# Side-chain replacements in a nanobody against a 4'-phosphopantetheinyl transferase

The target is a 4'-phosphopantetheinyl transferase superfamily protein from Cyclobacteriaceae.

Target sequence: MKSFIGTDIESIERFQRLWTKKPHLLEKLFFSSELEKAKSSNHSAKHLTGLWCAKEAVLKAFAPVLELEVTLIEITKNPKGYPEAIIHHSEISSINYHLSISISHTGEMATATALVQILR

Starting nanobody binder, numbered sequentially along the chain: QVQLVESGGGLVQAGGSLRLSCAASGITILAHDMAWYRQDPGKQRALVARIDMFEDTTYDDSVKGRFTISRDNAKNTVHLQMNSLKPEDTAVYYCNAQTTFRRYYYWGQGTQVTVSS

A model of the two together, with the target as the first chain:
Amino acid sequence: MKSFIGTDIESIERFQRLWTKKPHLLEKLFFSSELEKAKSSNHSAKHLTGLWCAKEAVLKAFAPVLELEVTLIEITKNPKGYPEAIIHHSEISSINYHLSISISHTGEMATATALVQILR
Amino acid sequence: QVQLVESGGGLVQAGGSLRLSCAASGITILAHDMAWYRQDPGKQRALVARIDMFEDTTYDDSVKGRFTISRDNAKNTVHLQMNSLKPEDTAVYYCNAQTTFRRYYYWGQGTQVTVSS
Repeated sequence: MKSFIGTDIESIERFQRLWTKKPHLLEKLFFSSELEKAKSSNHSAKHLTGLWCAKEAVLKAFAPVLELEVTLIEITKNPKGYPEAIIHHSEISSINYHLSISISHTGEMATATALVQILR
Repeated sequence: QVQLVESGGGLVQAGGSLRLSCAASGITILAHDMAWYRQDPGKQRALVARIDMFEDTTYDDSVKGRFTISRDNAKNTVHLQMNSLKPEDTAVYYCNAQTTFRRYYYWGQGTQVTVSS
């Protein structure tokens, strides 16, 4: 079993600008499920920044085994509220893996870490 | 496999215009910062124009007001509209794509722009 890690950090202000000035790009960068959850949150830009960091972290963690794009990575939550991902890539089903994701925020920044464990 | 293919270069008279295009395959540019660089003989590549994934732009001072970078995420292309061309704009122009964490750089093969006086 091999394990790969990815991490990312991003300014919430950048996504606040996107939310305010270029909302049409949000529909190109995020899945509708992700946008609906962000709209229902009390801090939409903070929520989206965390999701973006998670997408980037997953992309980086997978880089040794599968080249992804952030737009192929949908961040979801399991019933206990922990983040998970659906990876919309035709080759993902040929890879046996476990994926773990963690997201954290401050008032100014979001960060995420992803661990990919490749199984036999 | 990622490929960036430039087109639209060529020979043009001073004061003229060219529109450079960069077609990407193997990636979607939506999540990438895109840029045009130029290379003069014997020099390192220098930034000409950059457009990030949020569509914010940056230009070298020498081209500001004359060149416009744009991206078409649906067609997976980036463009450089080059107006009021000068002989000093003569160079090989390269398309560039990178991620926000800068782990991956992709370069095109370049397109020659020649501006005659």

All structures and binding effects here are computed rather than measured, and they may be mistaken.

## T28E

Is the binder predicted to bind better with T28E?

Result: No, about the same. The binder's Thr28, in CDR1, rests against the target's Glu69, while glutamate finds no lasting partner. That contact appears dispensable. The starting design remains the parent sequence.

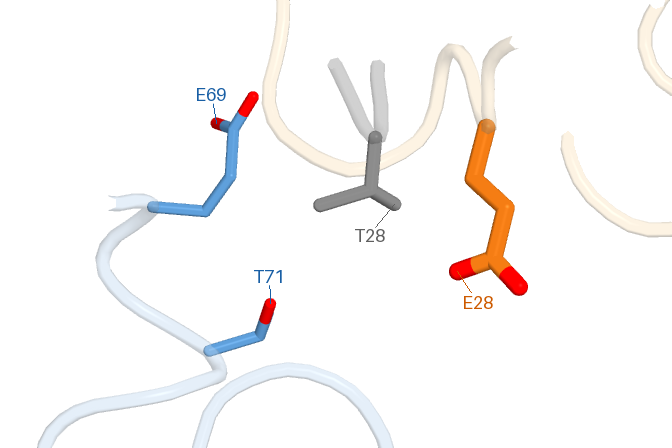
T28E beside the target's Glu69 and Thr71, with the old side chain gray, the new one orange and target residues blue. Only one of the repeated predictions is pictured each time, with dashes for its possible hydrogen bonds; the text follows the consensus of the predictions, so the two can differ.

## I27N, H32K and E55Y

Do I27N, H32K and E55Y together reduce predicted affinity?

Result: Yes, it seems to decrease. In CDR1, Ile27 lies against the target's Glu69 and His32 grazes it. In CDR2, Glu55 forms a salt bridge with the target's Lys22 and touches Leu25. Tyrosine cannot keep that charge pairing, but the variant has no reliable pose, and no single replacement can be blamed. None is kept.

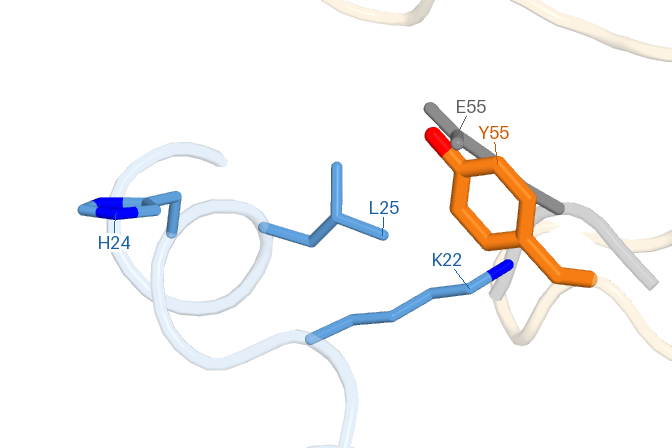
E55Y with the target's Lys22, His24 and Leu25.

## D56I

How does D56I alter the modelled interaction?

Result: The interaction is diminished. The binder's Asp56, in CDR2, pairs with the target's Arg17, and with isoleucine the complex cannot be modelled confidently. A hydrocarbon side chain probably leaves that arginine without its counter-charge. Asp56 stays.

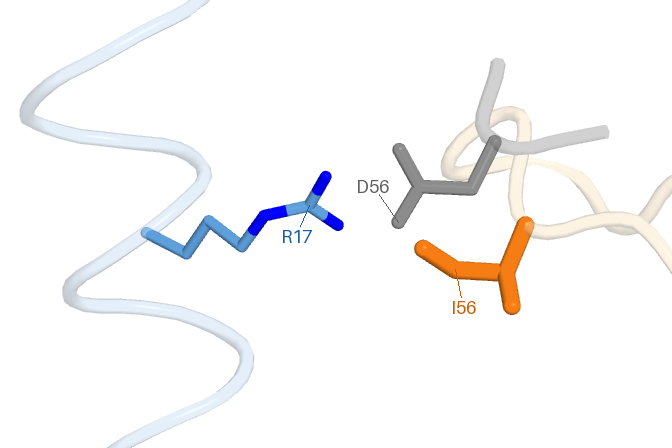
D56I with the target's Arg17.

## A31P

Would you expect A31P to help the binder engage the target?

Result: No, predicted engagement seems unaffected. Ala31, in CDR1, only brushes the target's Trp52, Glu69 and Val70. Proline sits more snugly against Trp52 and Val70, but closer packing brings no evident gain, and the parent sequence stands.

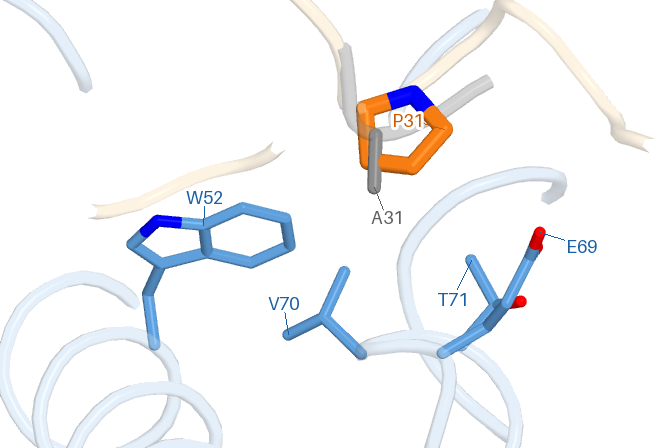
A31P among the target's Trp52, Glu69, Val70 and Thr71.

## A31H and T99R

Do A31H and T99R together help, hurt or make no difference?

Result: They help predicted binding. Histidine reaches further than Ala31, lying against the target's Glu69 and Thr71 and hydrogen bonding to the latter. In CDR3, Thr99 has no stable contact, whereas arginine forms salt bridges with the target's Glu56 and Glu69.

A positive charge plausibly suits this acidic patch, although the pose also shifts and the credit cannot be divided. This variant becomes the parent sequence.

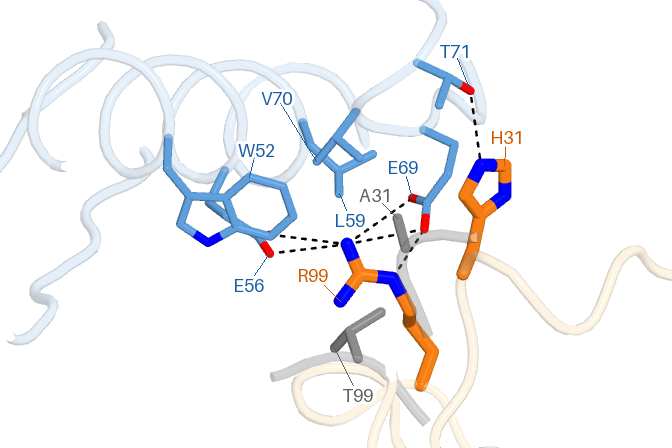
A31H and T99R with target residues including Glu56, Glu69 and Thr71.

## D56E

Is the binder predicted to bind better with D56E?

Result: No, about the same. In the current pose, the binder's Asp56 pairs with the target's Arg14 and Arg17, and the longer glutamate does likewise. Charge seems to matter more than length here. The parent sequence keeps aspartate.

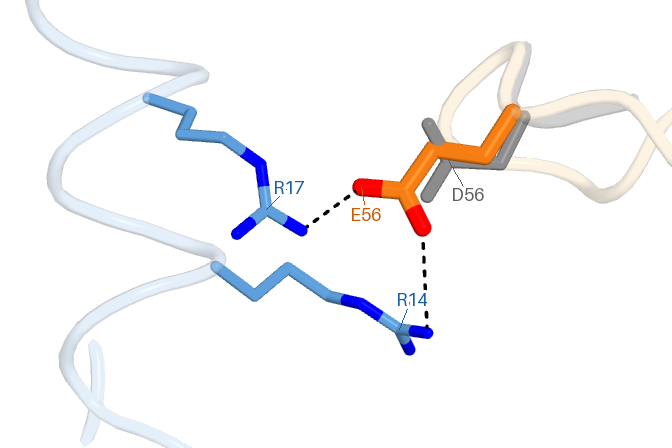
D56E with the target's Arg14 and Arg17.

## D56Y and Y104T

Do D56Y and Y104T reduce predicted affinity?

Result: Yes, it seems to fall. Tyrosine at binder position 56 lies against the target's Arg14 and Arg17 but gives up the salt bridges. In CDR3, threonine loses Tyr104's faint contact with the target's Glu67. The missing charge is a likely cause, as with D56I, though Y104T may contribute. Both are dropped.

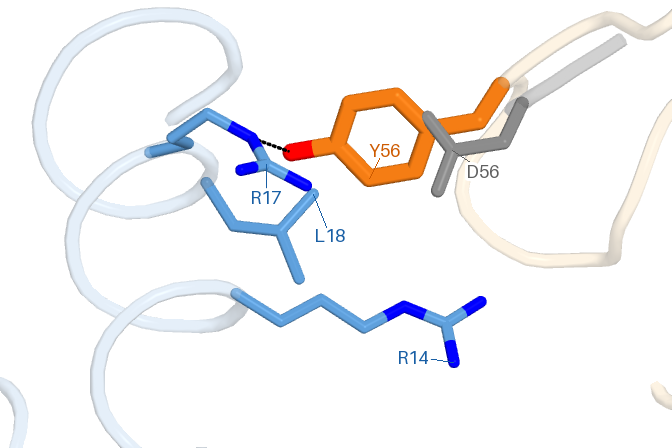
D56Y with the target's Arg14, Arg17 and Leu18.

## R102Y

How does R102Y alter the modelled interaction?

Result: The interaction is enhanced. Arg102, in CDR3, forms a salt bridge with the target's Glu67 and a hydrogen bond to the backbone of Leu68. Tyrosine loses the bridge but still lies against Glu67, keeps the backbone bond and adds contact with Leu59. Nearby, the binder's Phe101 now meets the target's Ala63, and Tyr104 settles against Glu67.

Better packing across the loop apparently outweighs the lost charge pair. R102Y joins the parent sequence.

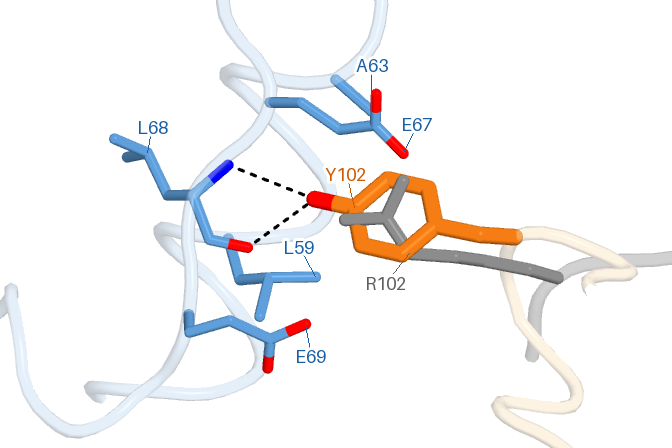
R102Y with target residues including Leu59, Glu67 and Leu68.

## R99L

Would you expect R99L to help the binder engage the target?

Result: No, it is predicted to hinder engagement severely. Arg99 bridges to the target's Glu56 and Glu69, and leucine leaves the binder without a dependable pose. A shorter, nonpolar side chain presumably cannot satisfy those carboxylates. Arg99 stays.

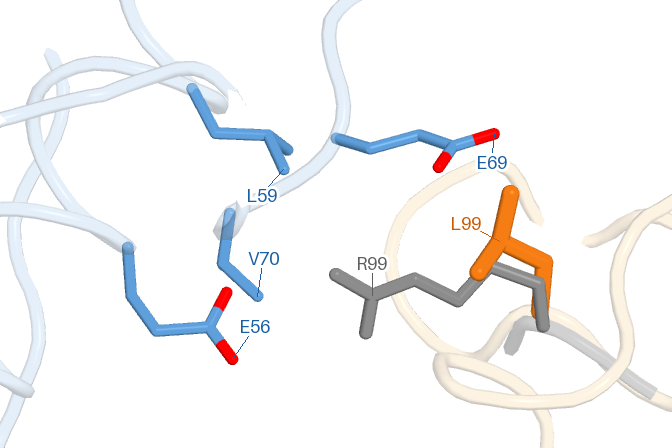
R99L with the target's Glu56, Leu59, Glu69 and Val70.

## M53R

Does M53R help, hurt or make no difference?

Result: It helps predicted binding. Met53, in CDR2, rests on the target's Trp52. Arginine preserves that contact and adds a salt bridge with the target's Glu56. Its long hydrocarbon stem and charged tip seem well matched to an aromatic ring beside an acid. M53R is carried forward.

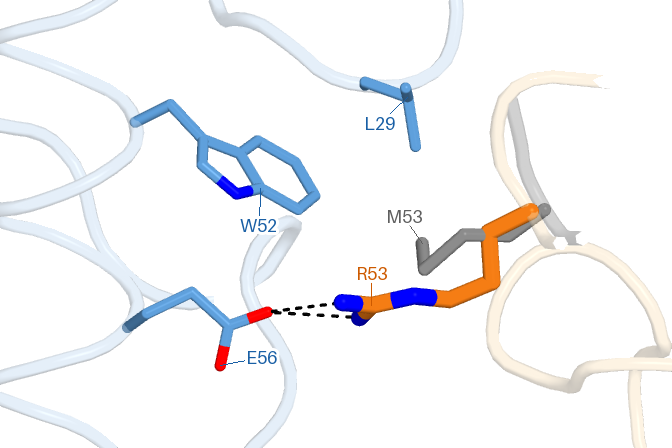
M53R with the target's Leu29, Trp52 and Glu56.

## L30W and R53N

Is the binder predicted to bind better with L30W and R53N?

Result: No, far worse. Leu30, in CDR1, nestles against the target's Lys28 and Leu29, while Arg53 engages the target's Trp52 and Glu56. The variant cannot be placed with confidence. Tryptophan may be too bulky, and asparagine lacks arginine's reach and charge, but their effects are not separable. Neither is adopted.

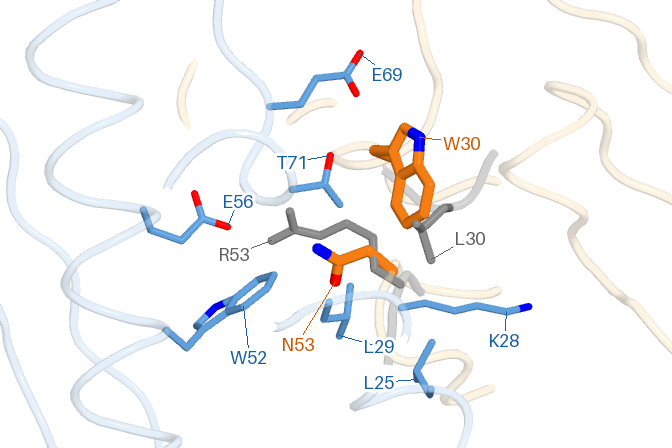
L30W and R53N with target residues including Lys28, Leu29, Trp52 and Glu56.

## F54W

Does F54W reduce predicted affinity?

Result: Yes, it seems to drop sharply. Phe54, in CDR2, sits among the target's Arg14, Phe15, Leu18 and Trp52. Tryptophan loses Phe15 while keeping the others. The larger ring may fit this pocket poorly, though the contacts alone hardly explain so large a loss. Phe54 stays.

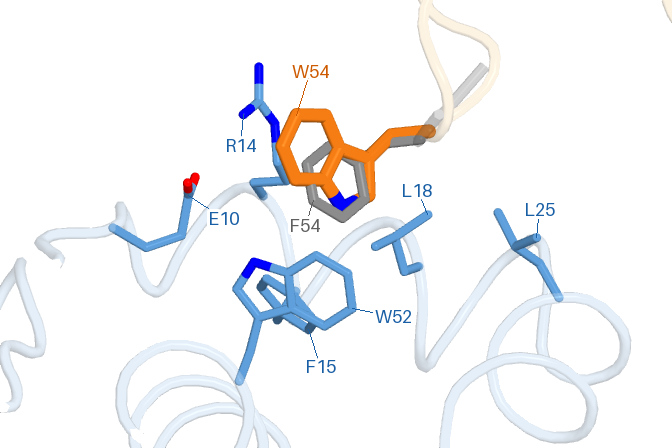
F54W with target residues including Arg14, Phe15, Leu18 and Trp52.

## R99Y

How does R99Y alter the modelled interaction?

Result: The interaction is greatly diminished. In the present parent sequence, Arg99 pairs with the target's Glu69. Tyrosine lies against the target's Leu59 instead, and the binder's His31 gains a hydrogen bond to Glu69, which evidently does not compensate. Together with R99L, this suggests that positive charge matters here more than bulk. Arginine is retained.

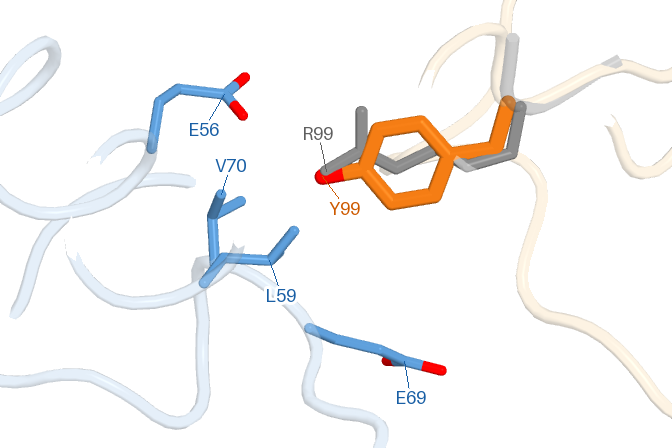
R99Y with the target's Glu56, Leu59, Glu69 and Val70.

## H32F, D52N and D56E

Would you expect H32F, D52N and D56E together to help the binder engage the target?

Result: Yes, they are predicted to help. Neither histidine nor phenylalanine at binder position 32 makes a lasting target contact. In CDR2, Asp52 forms a salt bridge with the target's Arg14, which asparagine merely grazes. The binder's new Glu56 maintains the bridges to Arg14 and Arg17, while Tyr102 loses a contact with the target's Ala63.

These contacts do not explain the gain. D56E alone was neutral in an earlier parent sequence, and no replacement can be singled out. All three are carried forward.

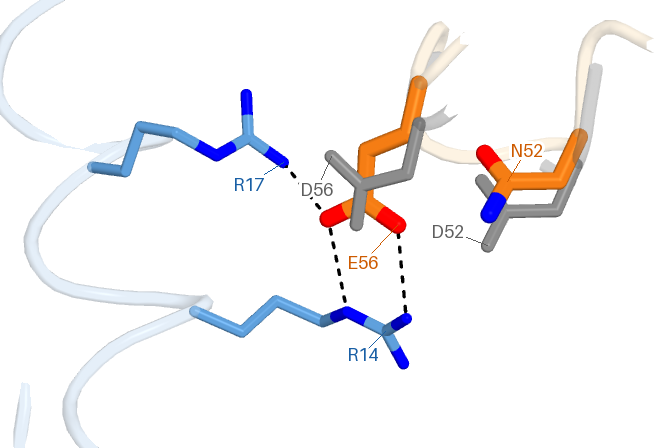
D56E and D52N with the target's Arg14 and Arg17.

## L30Q and F101E

Do L30Q and F101E together help, hurt or make no difference?

Result: They hurt predicted binding badly. Leu30 contacts the target's Lys28 and Leu29, and Phe101, in CDR3, lies across the target's Leu59, Lys60 and Ala63. With polar residues at both positions, no trustworthy pose emerges. Lost hydrophobic packing is a plausible cause at either site, even with Lys60 nearby as a possible partner for glutamate. The parent sequence stands.

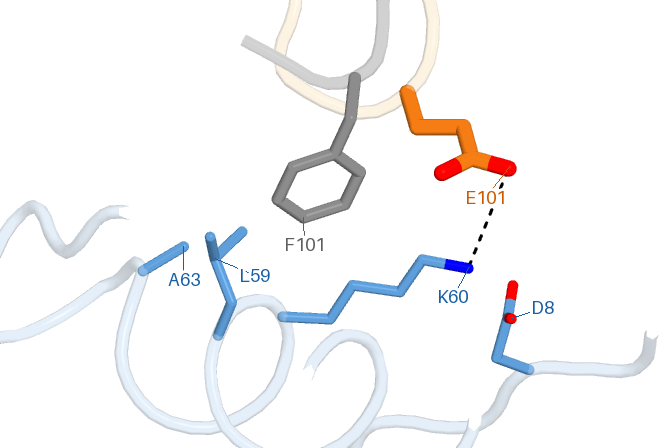
F101E with the target's Asp8, Leu59, Lys60 and Ala63.

## E55R

Is the binder predicted to bind better with E55R?

Result: No, much worse. Glu55 lies against the target's Lys22 and Leu25 and pairs with the lysine's charge. With arginine, the binder's placement becomes uncertain, probably because attraction turns to repulsion. The earlier variant containing E55Y also lacked this acid and also lost ground. Glu55 stays.

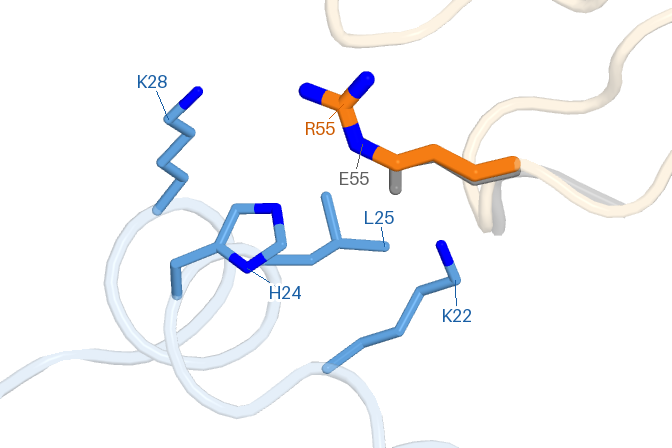
E55R laid onto the earlier design's pose, with the target's Lys22, His24, Leu25 and Lys28.

## L30D

Does L30D reduce predicted affinity?

Result: Yes, it seems to decrease steeply. Leu30 rests against the target's Lys28 and Leu29, whereas aspartate holds no lasting contact, even with the lysine. This site appears to need a nonpolar side chain of about leucine's size, which also fits the variants containing tryptophan or glutamine. L30D is discarded.

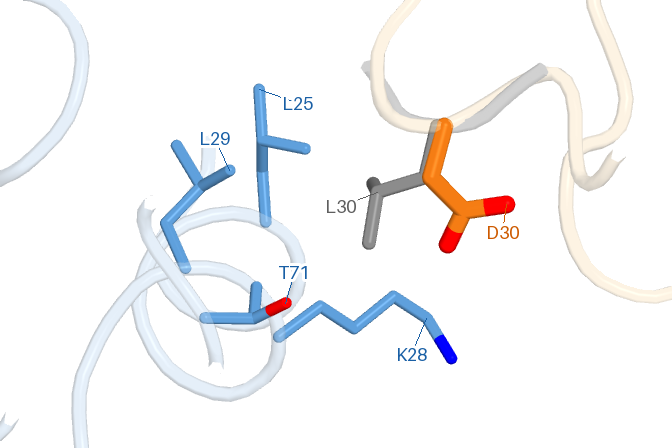
L30D with the target's Leu25, Lys28, Leu29 and Thr71.

## What this target wants from a binder

The best design overall carries A31H, H32F, D52N, M53R, D56E, T99R and R102Y. It is predicted to bind far better than the starting nanobody, with a confidently modelled interface.

Final sequence: QVQLVESGGGLVQAGGSLRLSCAASGITILHFDMAWYRQDPGKQRALVARINRFEETTYDDSVKGRFTISRDNAKNTVHLQMNSLKPEDTAVYYCNAQRTFYRYYYWGQGTQVTVSS

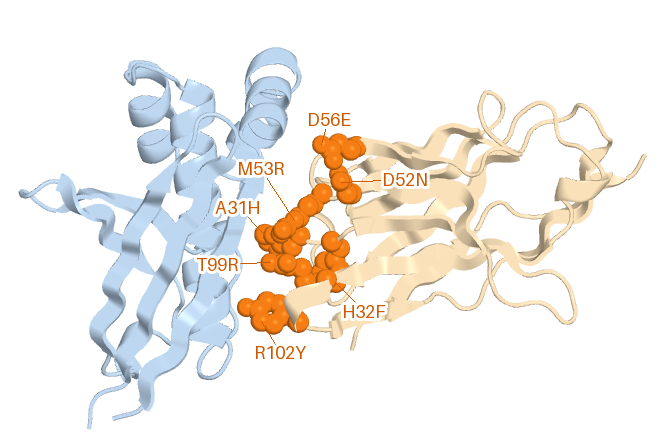
The whole final complex, with the target pale blue, the binder pale orange and side chains that differ from the start as orange spheres.

The predictions favor matching charges to two regions of the target. Facing its basic residues, the binder does best with glutamate at position 55 for Lys22, and either acid at position 56 for Arg14 and Arg17. Facing its acidic residues, the binder does best with Arg53, which reaches the target's Glu56 while resting on Trp52, and Arg99, which pairs with Glu69.

They also favor well-fitted packing. The binder's Leu30 meets Lys28 and Leu29, Phe54 occupies the pocket lined by Phe15, Leu18 and Trp52, and Tyr102 lies against Leu59 and Glu67 while bonding to the Leu68 backbone. The binder's His31 at Thr71, Phe101 across Leu59, Lys60 and Ala63, and Tyr104 at Glu67 complete the interface, though their individual contributions are not isolated.

The predictions argue against removing the charge at binder positions 56 or 99, reversing it at 55, enlarging Phe54 to tryptophan, or putting an acid at 30. Not every salt bridge needs saving, since those of Arg102 and Asp52 both disappear in variants predicted to bind better.